The target is a DUF4143 domain-containing protein from Clostridia.

Target sequence: MNATQAEMKVLIAAISALRTPAIPGEYDIHQQIALALQQAQVDFTHEYRLGPRRRIDFRAGRIGIEVKKGRPVTSQLLTQLRKYLESEDLDGMIVVTQRAVNLPATIYGKPVYLLSLNRLWGVALP

Starting minibinder sequence: GRLVRDADTGARLERRGNEYYFRAPEYQGNPNPLRITAPKDMSDEELLEAVKDYFDPEDYRVFERLFRRLEAQ

Computed backbone of the complex, before any changes:
Amino acid sequence: MNATQAEMKVLIAAISALRTPAIPGEYDIHQQIALALQQAQVDFTHEYRLGPRRRIDFRAGRIGIEVKKGRPVTSQLLTQLRKYLESEDLDGMIVVTQRAVNLPATIYGKPVYLLSLNRLWGVALP
Amino acid sequence: GRLVRDADTGARLERRGNEYYFRAPEYQGNPNPLRITAPKDMSDEELLEAVKDYFDPEDYRVFERLFRRLEAQ
């Protein structure tokens, strides 16, 4: 396991420990991720600036974390991830989504991991 | 519960009461099944419409194919 994979494993474990919200819609995903990282004693920057007009939701070590709500279109998400991973500040990314999407395992040789909150917590249809 | 498998993709769908467990093999990074809980009075067509927001079109077609087989026996 290389250093990037080890960093990602720690972050994935920390975020995967998030508890299912008691009342759907009452939680702030960004605040929950920040709490999970803090509880895992991981240093991070919220709203990390990669460059002009380009900020990623979190950076911990050399790993970016991006949170997507709503209905991201896969092609638009891929375009955004490519722009983030052009940065020399990132060696990999975790994408936290509510809905599962298909993403490539790497972009520019940098690992990409999808963490779906719906798969972690399940989906209750209305 | 009842279980169906898609021979072409290897995807699986299992029903346990009003819960459905869907595993698609192409889902990168998270091997756990997607658990879907449906209201007891939701019709098959209502369920299929409601789940569309949670799938890409390719995954939805696989889910729909499996769901119809599972509910048809």
């Amino acid at each position: 396991m290389n250093a990037t994979q080890a960093e990602m494993k720690v972050l994935i474990a920390a975020i995967s420990a998030l508890r299912t919200p008691a009342i759907p819609g009452e939680y702030d995903i960004h605040q929950q991720i920040a709490l999970a990282l803090q509880q895992a004693q991981v240093d991070f920057t919220h709203e990390y600036r990669l460059g002009p007009r380009r900020r990623i939701d979190f950076r911990a070590g050399r790993i970016g974390i991006e949170v997507k709500k709503g209905r991201p279109v896969t092609s638009q998400l891929l375009t955004q991830l490519r722009k983030y991973l052009e940065s020399e500040d990132l060696d990999g990314m975790i994408v936290v989504t509510q809905r599962a999407v298909n993403l490539p395992a790497t972009i520019y040789g940098k690992p990409v991991y999808l963490l779906s909150l719906n798969r972690l917590w399940g989906v209750a249809l209305p | 519960g009842r279980l169906v498998r898609d021979a072409d993709t290897g995807a699986r769908l299992e029903r346990r009461g009003n819960e459905y467990y869907f595993r698609a093999p192409e889902y990168q990074g998270n091997p756990n099944p997607l658990r879907i809980t449906a209201p007891k009075d939701m019709s098959d067509e209502e369920l299929l419409e409601a789940v569309k927001d949670y799938f890409d079109p390719e995954d939805y077609r696989v889910f729909e194919r499996l769901f119809r087989r599972l509910e048809a026996q």

All structures and effects on binding described here come from a computer model's assessment of the interface, and none has been measured.

What happens when the binder's loop residue Gln28 is shortened by Q28N? The candidate ranks far higher than the starting design and becomes the baseline. The starting binder has no reliable placement on the target, whereas this one docks with a backbone hydrogen bond between Asn28 and target Leu114. Asparagine keeps the amide but holds it closer to the main chain, which may let the loop settle against the target's strand.

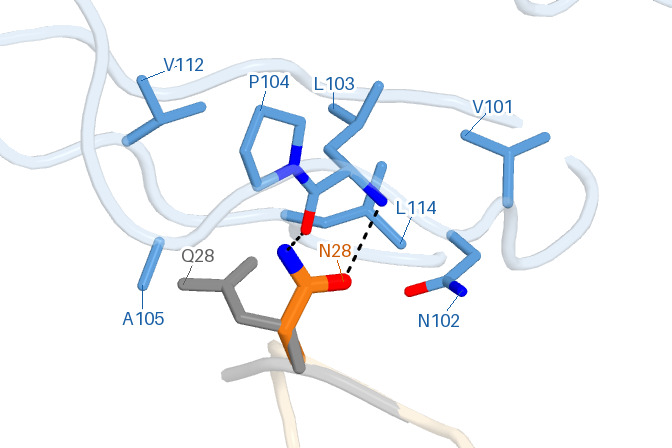
Q28N, with the old side chain in gray, the new one in orange, and target residues including Ala105, Val112 and Leu114 in blue. These views use one predicted model apiece and draw its polar contacts as dashes; a bond that most other predictions lack is treated as absent in the text.

How does the binder fare with N28H, R35L and A38W together? It ranks far lower, and the baseline stays. In the baseline, Asn28 bonds to target Leu114, Arg35 in the binder's fourth strand engages target Trp121 through Val123, and loop residue Ala38 grazes target Leu125. The candidate no longer docks convincingly, but this comparison cannot assign the loss to any one mutation.

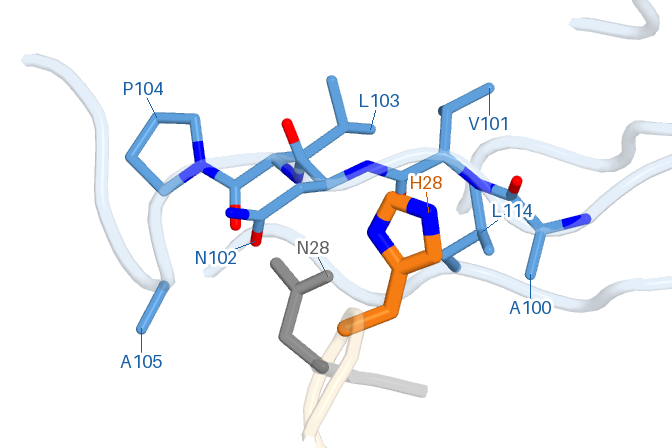
N28H, overlaid on the baseline pose, near target Ala100 through Ala105 and Leu114.

What does A38L do on its own? It is predicted to diminish binding sharply and is dropped. Ala38 makes only light contact with target Leu125, and with leucine there the binder has no dependable position. Although a larger hydrophobic group could in principle add packing, this loop may lack room for it.

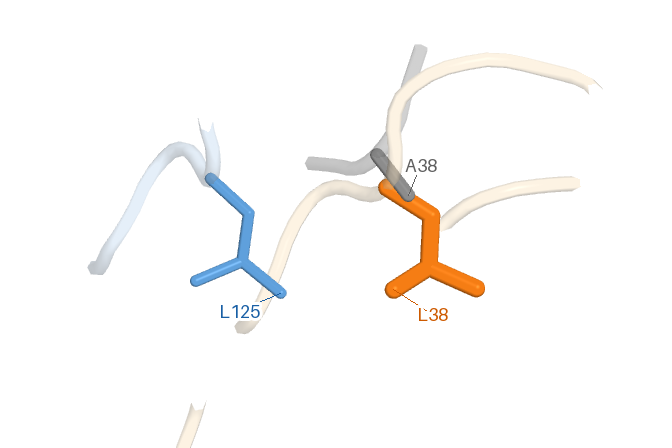
A38L beside target Leu125.

Valine is common in strands, so what is the effect of R35V? This candidate ranks far below the baseline. Arg35 pairs its backbone with target Val123, rests against Gly122, and uses its side chain to hydrogen bond to the backbone of Trp121. Valine cannot supply that side-chain bond, which may be why the docking becomes uncertain.

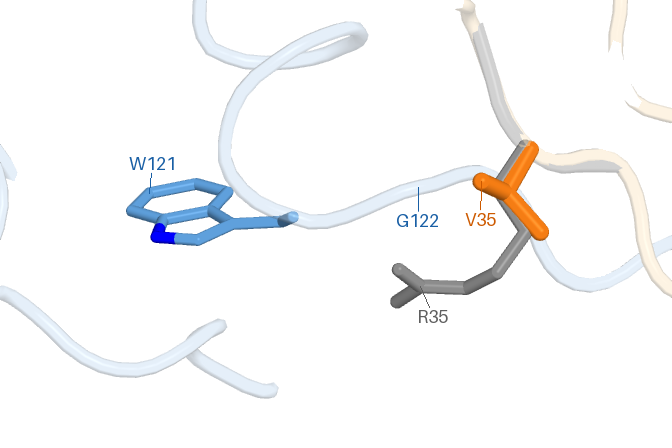
R35V, overlaid on the baseline pose, with target Trp121 and Gly122.

What if N28D turns the loop's amide into a carboxylate? The mutation is expected to hurt badly. The well-defined complex is lost, along with the backbone bond to target Leu114. Aspartate has nearly the same shape as asparagine, so its charge, or its lack of a side-chain hydrogen bond donor, is the likely cause.

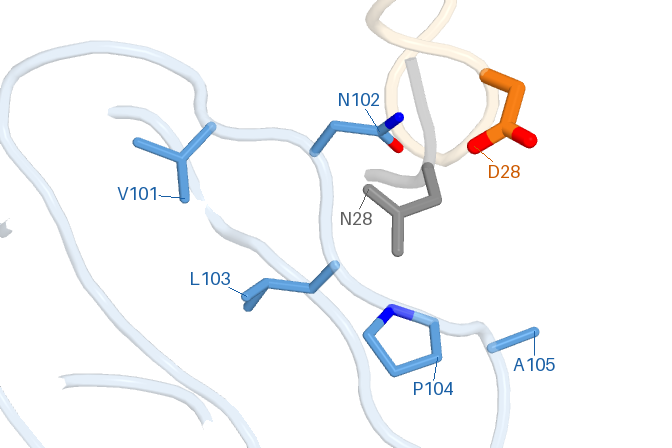
N28D, overlaid on the baseline pose, next to target Val101 through Ala105.

How does R35H, which puts a polar ring on the fourth strand, compare? It ranks much lower. Arginine's contacts with target Trp121, Gly122 and Val123 give way to an unsettled arrangement. Histidine can donate a hydrogen bond, but it is shorter and mostly neutral, suggesting that reach or positive charge matters here.

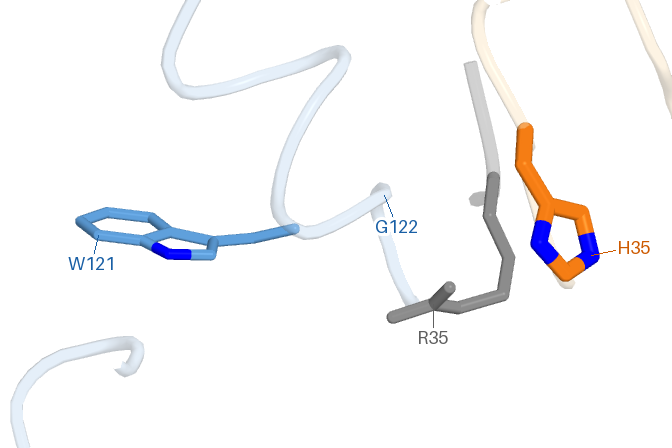
R35H with target Trp121 and Gly122.

What comes of making binder position 28 hydrophobic with N28L? Predicted binding falls steeply. Asn28 holds the loop against target Leu114, while the leucine version cannot be placed with confidence. Taken with glutamine and aspartate, this suggests that the site needs both asparagine's length and its neutral amide.

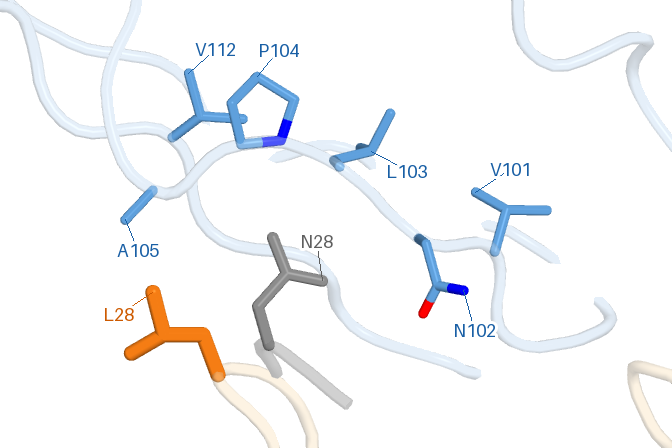
N28L near target Val101 through Ala105 and Val112.

Does P39L, in the loop after the fourth strand, change the ranking? Yes, the candidate ranks far lower. Pro39 sits against target Leu125, and no clear binding mode remains once it is replaced. Both residues are nonpolar, so proline's compact ring or its restraint on the backbone may be what counts.

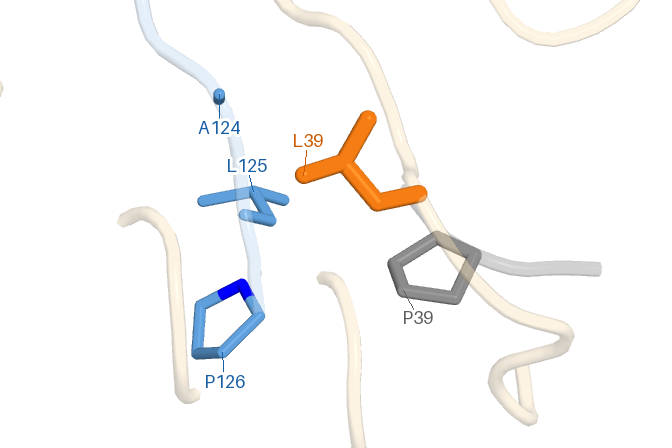
P39L alongside target Ala124, Leu125 and Pro126.

What about R35Y, which offers a long aromatic side chain ending in a hydroxyl? It is expected to hurt greatly, so the baseline still carries only Q28N. The binder again loses the orientation that sets Arg35 along target Trp121 through Val123. Valine, histidine and tyrosine all lack arginine's flexible, positively charged arm, which plausibly suits an exposed backbone carbonyl.

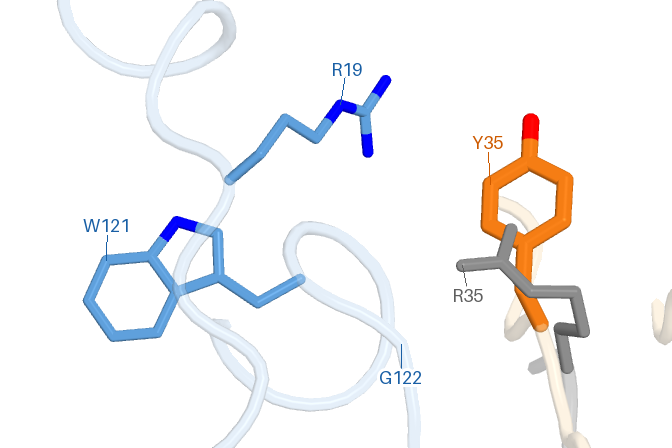
R35Y with target Arg19, Trp121 and Gly122.

How does the binder respond to P31T in the loop that carries Asn28? The candidate ranks higher and becomes the new baseline. Pro31 only brushes target Tyr113, and Thr31 has no consistent contact with the target. The contacts do not explain the gain, though a less constrained loop is one possibility.

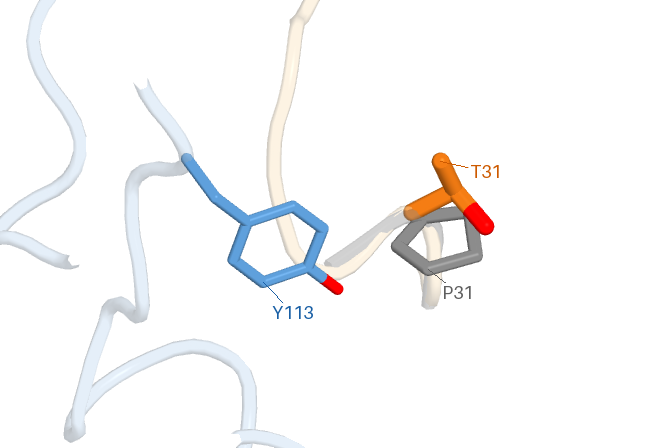
P31T near target Tyr113.

What follows when E26G removes a charged side chain from the same loop? The ranking is essentially unchanged, and the mutation is not kept. Glu26 has a marginal contact with target Asn102, and glycine has no lasting contact, so there seems to be little at stake in this baseline.

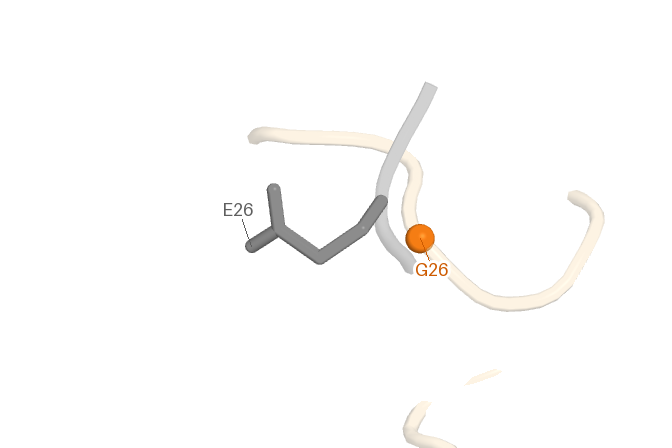
E26G, with the earlier binder overlaid on the new pose and no target residue close enough to draw.

Where does the loop mutation N30V land? It ranks lower than the baseline and is set aside. The backbone of Asn30 hydrogen bonds to target Tyr113 and Leu114, while the residue lies against Leu115 and its side chain bonds to the backbone of Ser116. Valine retains only a faint touch on Leu114, and binder Tyr27 shifts from target Arg119 to Val101. A branched, nonpolar side chain appears unable to support this polar network.

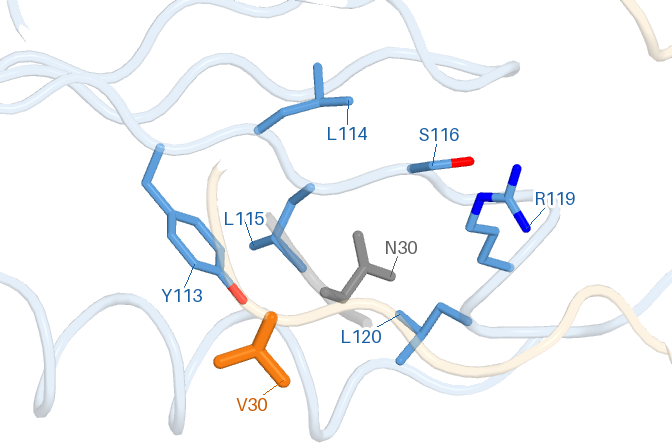
N30V with target Tyr113 through Ser116, Arg119 and Leu120.

What is the combined effect of R23D, T31P and N32E? The set is predicted to boost binding, and all three enter the baseline, restoring the original Pro31. In the binder's third strand, Arg23 has no regular partner on the target, whereas Asp23 forms a salt bridge with target Arg119. Pro31 lightly meets target Tyr113 and Arg119, which Thr31 does not. In the same loop, Glu32 keeps the bond from its backbone to Arg119 but loses Asn32's packing and side-chain bond there. Elsewhere, the backbone of binder Asp53 gains a hydrogen bond to target Arg71. A more negative surface facing Arg119 is a reasonable explanation, although no mutation can be credited individually.

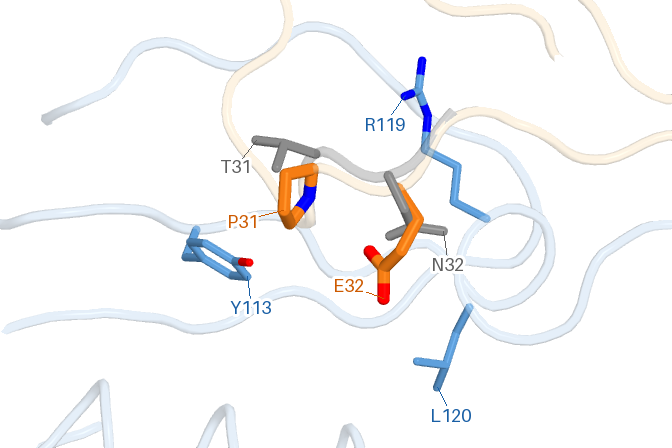
N32E and T31P with target Tyr113, Arg119 and Leu120.

Does E71Q, in the binder's second helix, make a difference? It ranks about level with the baseline, so Glu71 stays. Neither side chain maintains contact with the target, which is consistent with this charge mattering little to the interface.

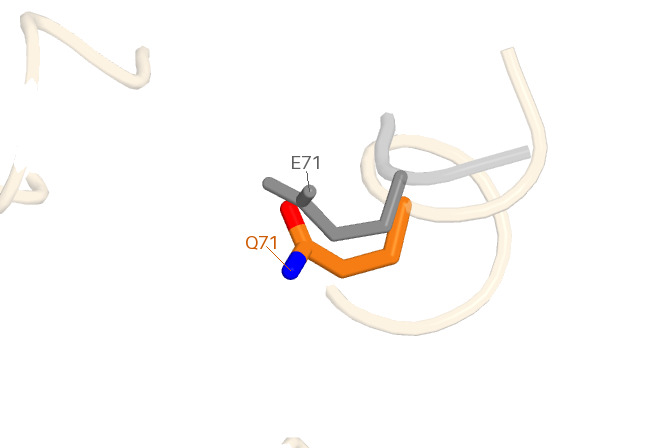
E71Q, with no target residue near enough to be shown.

How does D53F in the first helix affect the design? It is expected to hurt and is not adopted. Asp53 holds target Arg71 through a salt bridge as well as a hydrogen bond from its own backbone. Phenylalanine merely skims that arginine, and the ring apparently cannot make up for the lost polar pairing.

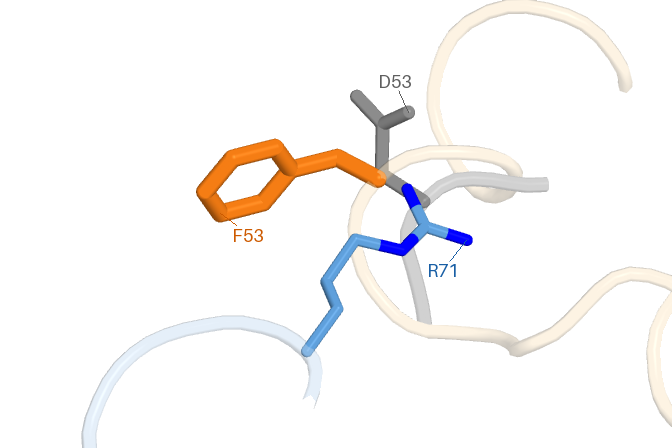
D53F beside target Arg71.

What happens when L34V trims a hydrophobic side chain on the fourth strand? The candidate ranks lower, and Leu34 is retained. Leucine nestles against target Asn118 and Arg119, while valine makes only glancing contact with these and Val123. Binder Tyr27 picks up packing with target Asn102, and the backbone of binder Tyr54 bonds to target Asn118, but these gains do not seem to offset the shorter reach.

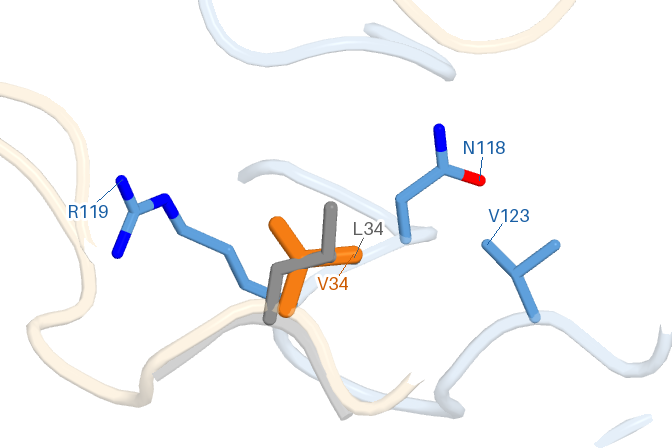
L34V with target Asn118, Arg119 and Val123.

What does E26G do now that the baseline has Asp23, Pro31 and Glu32? Here it is predicted to boost binding, and it is carried forward. In this setting the backbone of Glu26 hydrogen bonds to target Asn102, while glycine only grazes that residue, so the contacts do not account for the improvement. Glycine might ease backbone strain or reduce repulsion in a region that has become more acidic. Its earlier neutral result shows how much a mutation can depend on its neighbours.

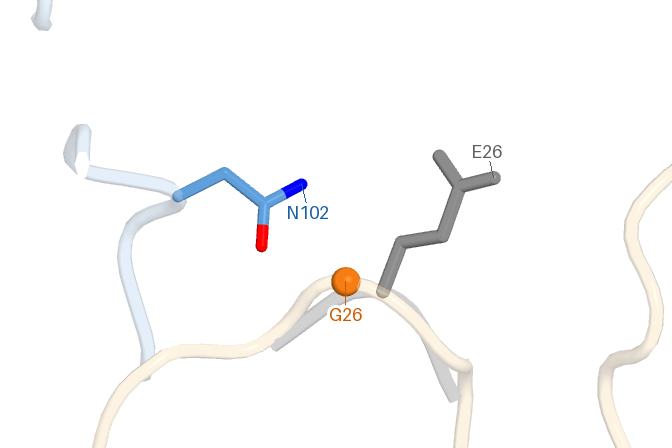
E26G near target Asn102.

How do A24P, T37Q and A50Q perform as a group? They rank far lower, and none is kept. In the loop, Pro24 presses on target Arg119, which Ala24 scarcely reaches. Gln37 preserves Thr37's strand pairing with target Val123 and Leu125. In the first helix, Gln50 keeps Ala50's contact with target Leu125 and adds Pro126. These contacts offer no clear reason for the drop. Strain from proline or crowding by a polar glutamine is possible, but the effects cannot be separated.

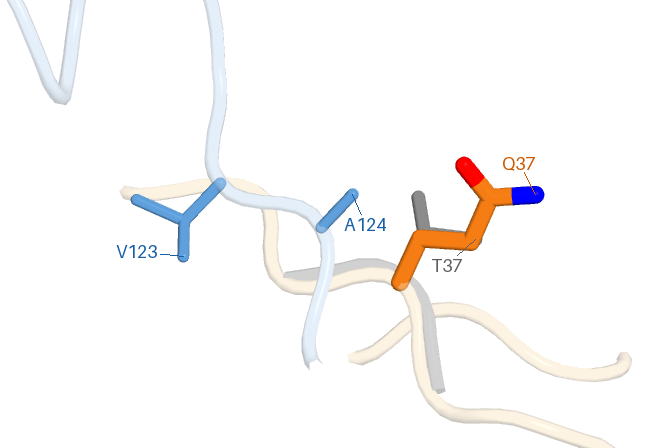
T37Q with target Val123 and Ala124.

The best design overall carries R23D, E26G, Q28N and N32E. It ranks far higher than the starting design, and its interface is predicted with confidence.

Final sequence: GRLVRDADTGARLERRGNEYYFDAPGYNGNPEPLRITAPKDMSDEELLEAVKDYFDPEDYRVFERLFRRLEAQ

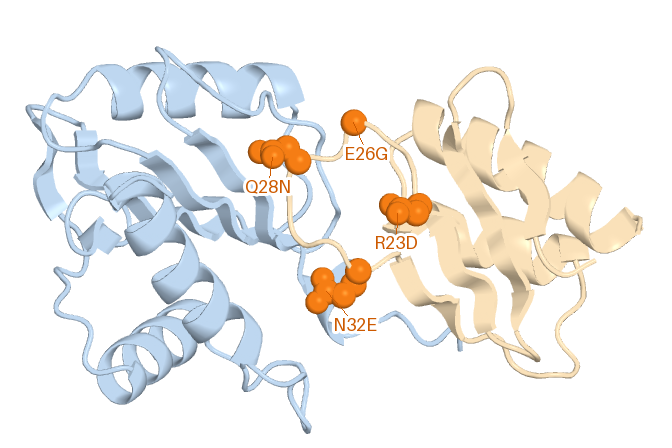
The whole final complex, with the target in pale blue, the binder in pale orange, and side chains that differ from the start as orange spheres.

The predictions favor a binder that hydrogen bonds along the target's exposed backbone. At target Val112 through Ser116, that calls for asparagine at binder positions 28 and 30. In the final design both pair with the backbone of Leu114, and their side chains bond to the backbones of Val112 and Ser116, respectively. Beside them, the ring of binder Tyr27 lies against target Ala100, Leu114 and Arg119.

Along the target's tail, the favored binder pairs Arg35 and Thr37 with the main chain, with arginine's long side chain reaching the backbone of Trp121. Target Leu125 is surrounded by largely nonpolar side chains from binder Ile36, Pro39, Met42, Leu47, Ala50, Val51 and Tyr54. Around target Arg119, the predictions prefer leucine at binder position 34 and the combination of Asp23, Pro31 and Glu32, a setting in which Gly26 is also expected to help. Aspartate is preferred to phenylalanine at position 53, although its link to target Arg71 is not among the final design's contacts.

The changes the predictions disfavor are replacing Asn28, Asn30, Arg35 or Pro39, shortening Leu34, adding bulk at Ala38, and combining A24P, T37Q and A50Q. In particular, they argue against trading a well-placed polar side chain for a hydrophobic one.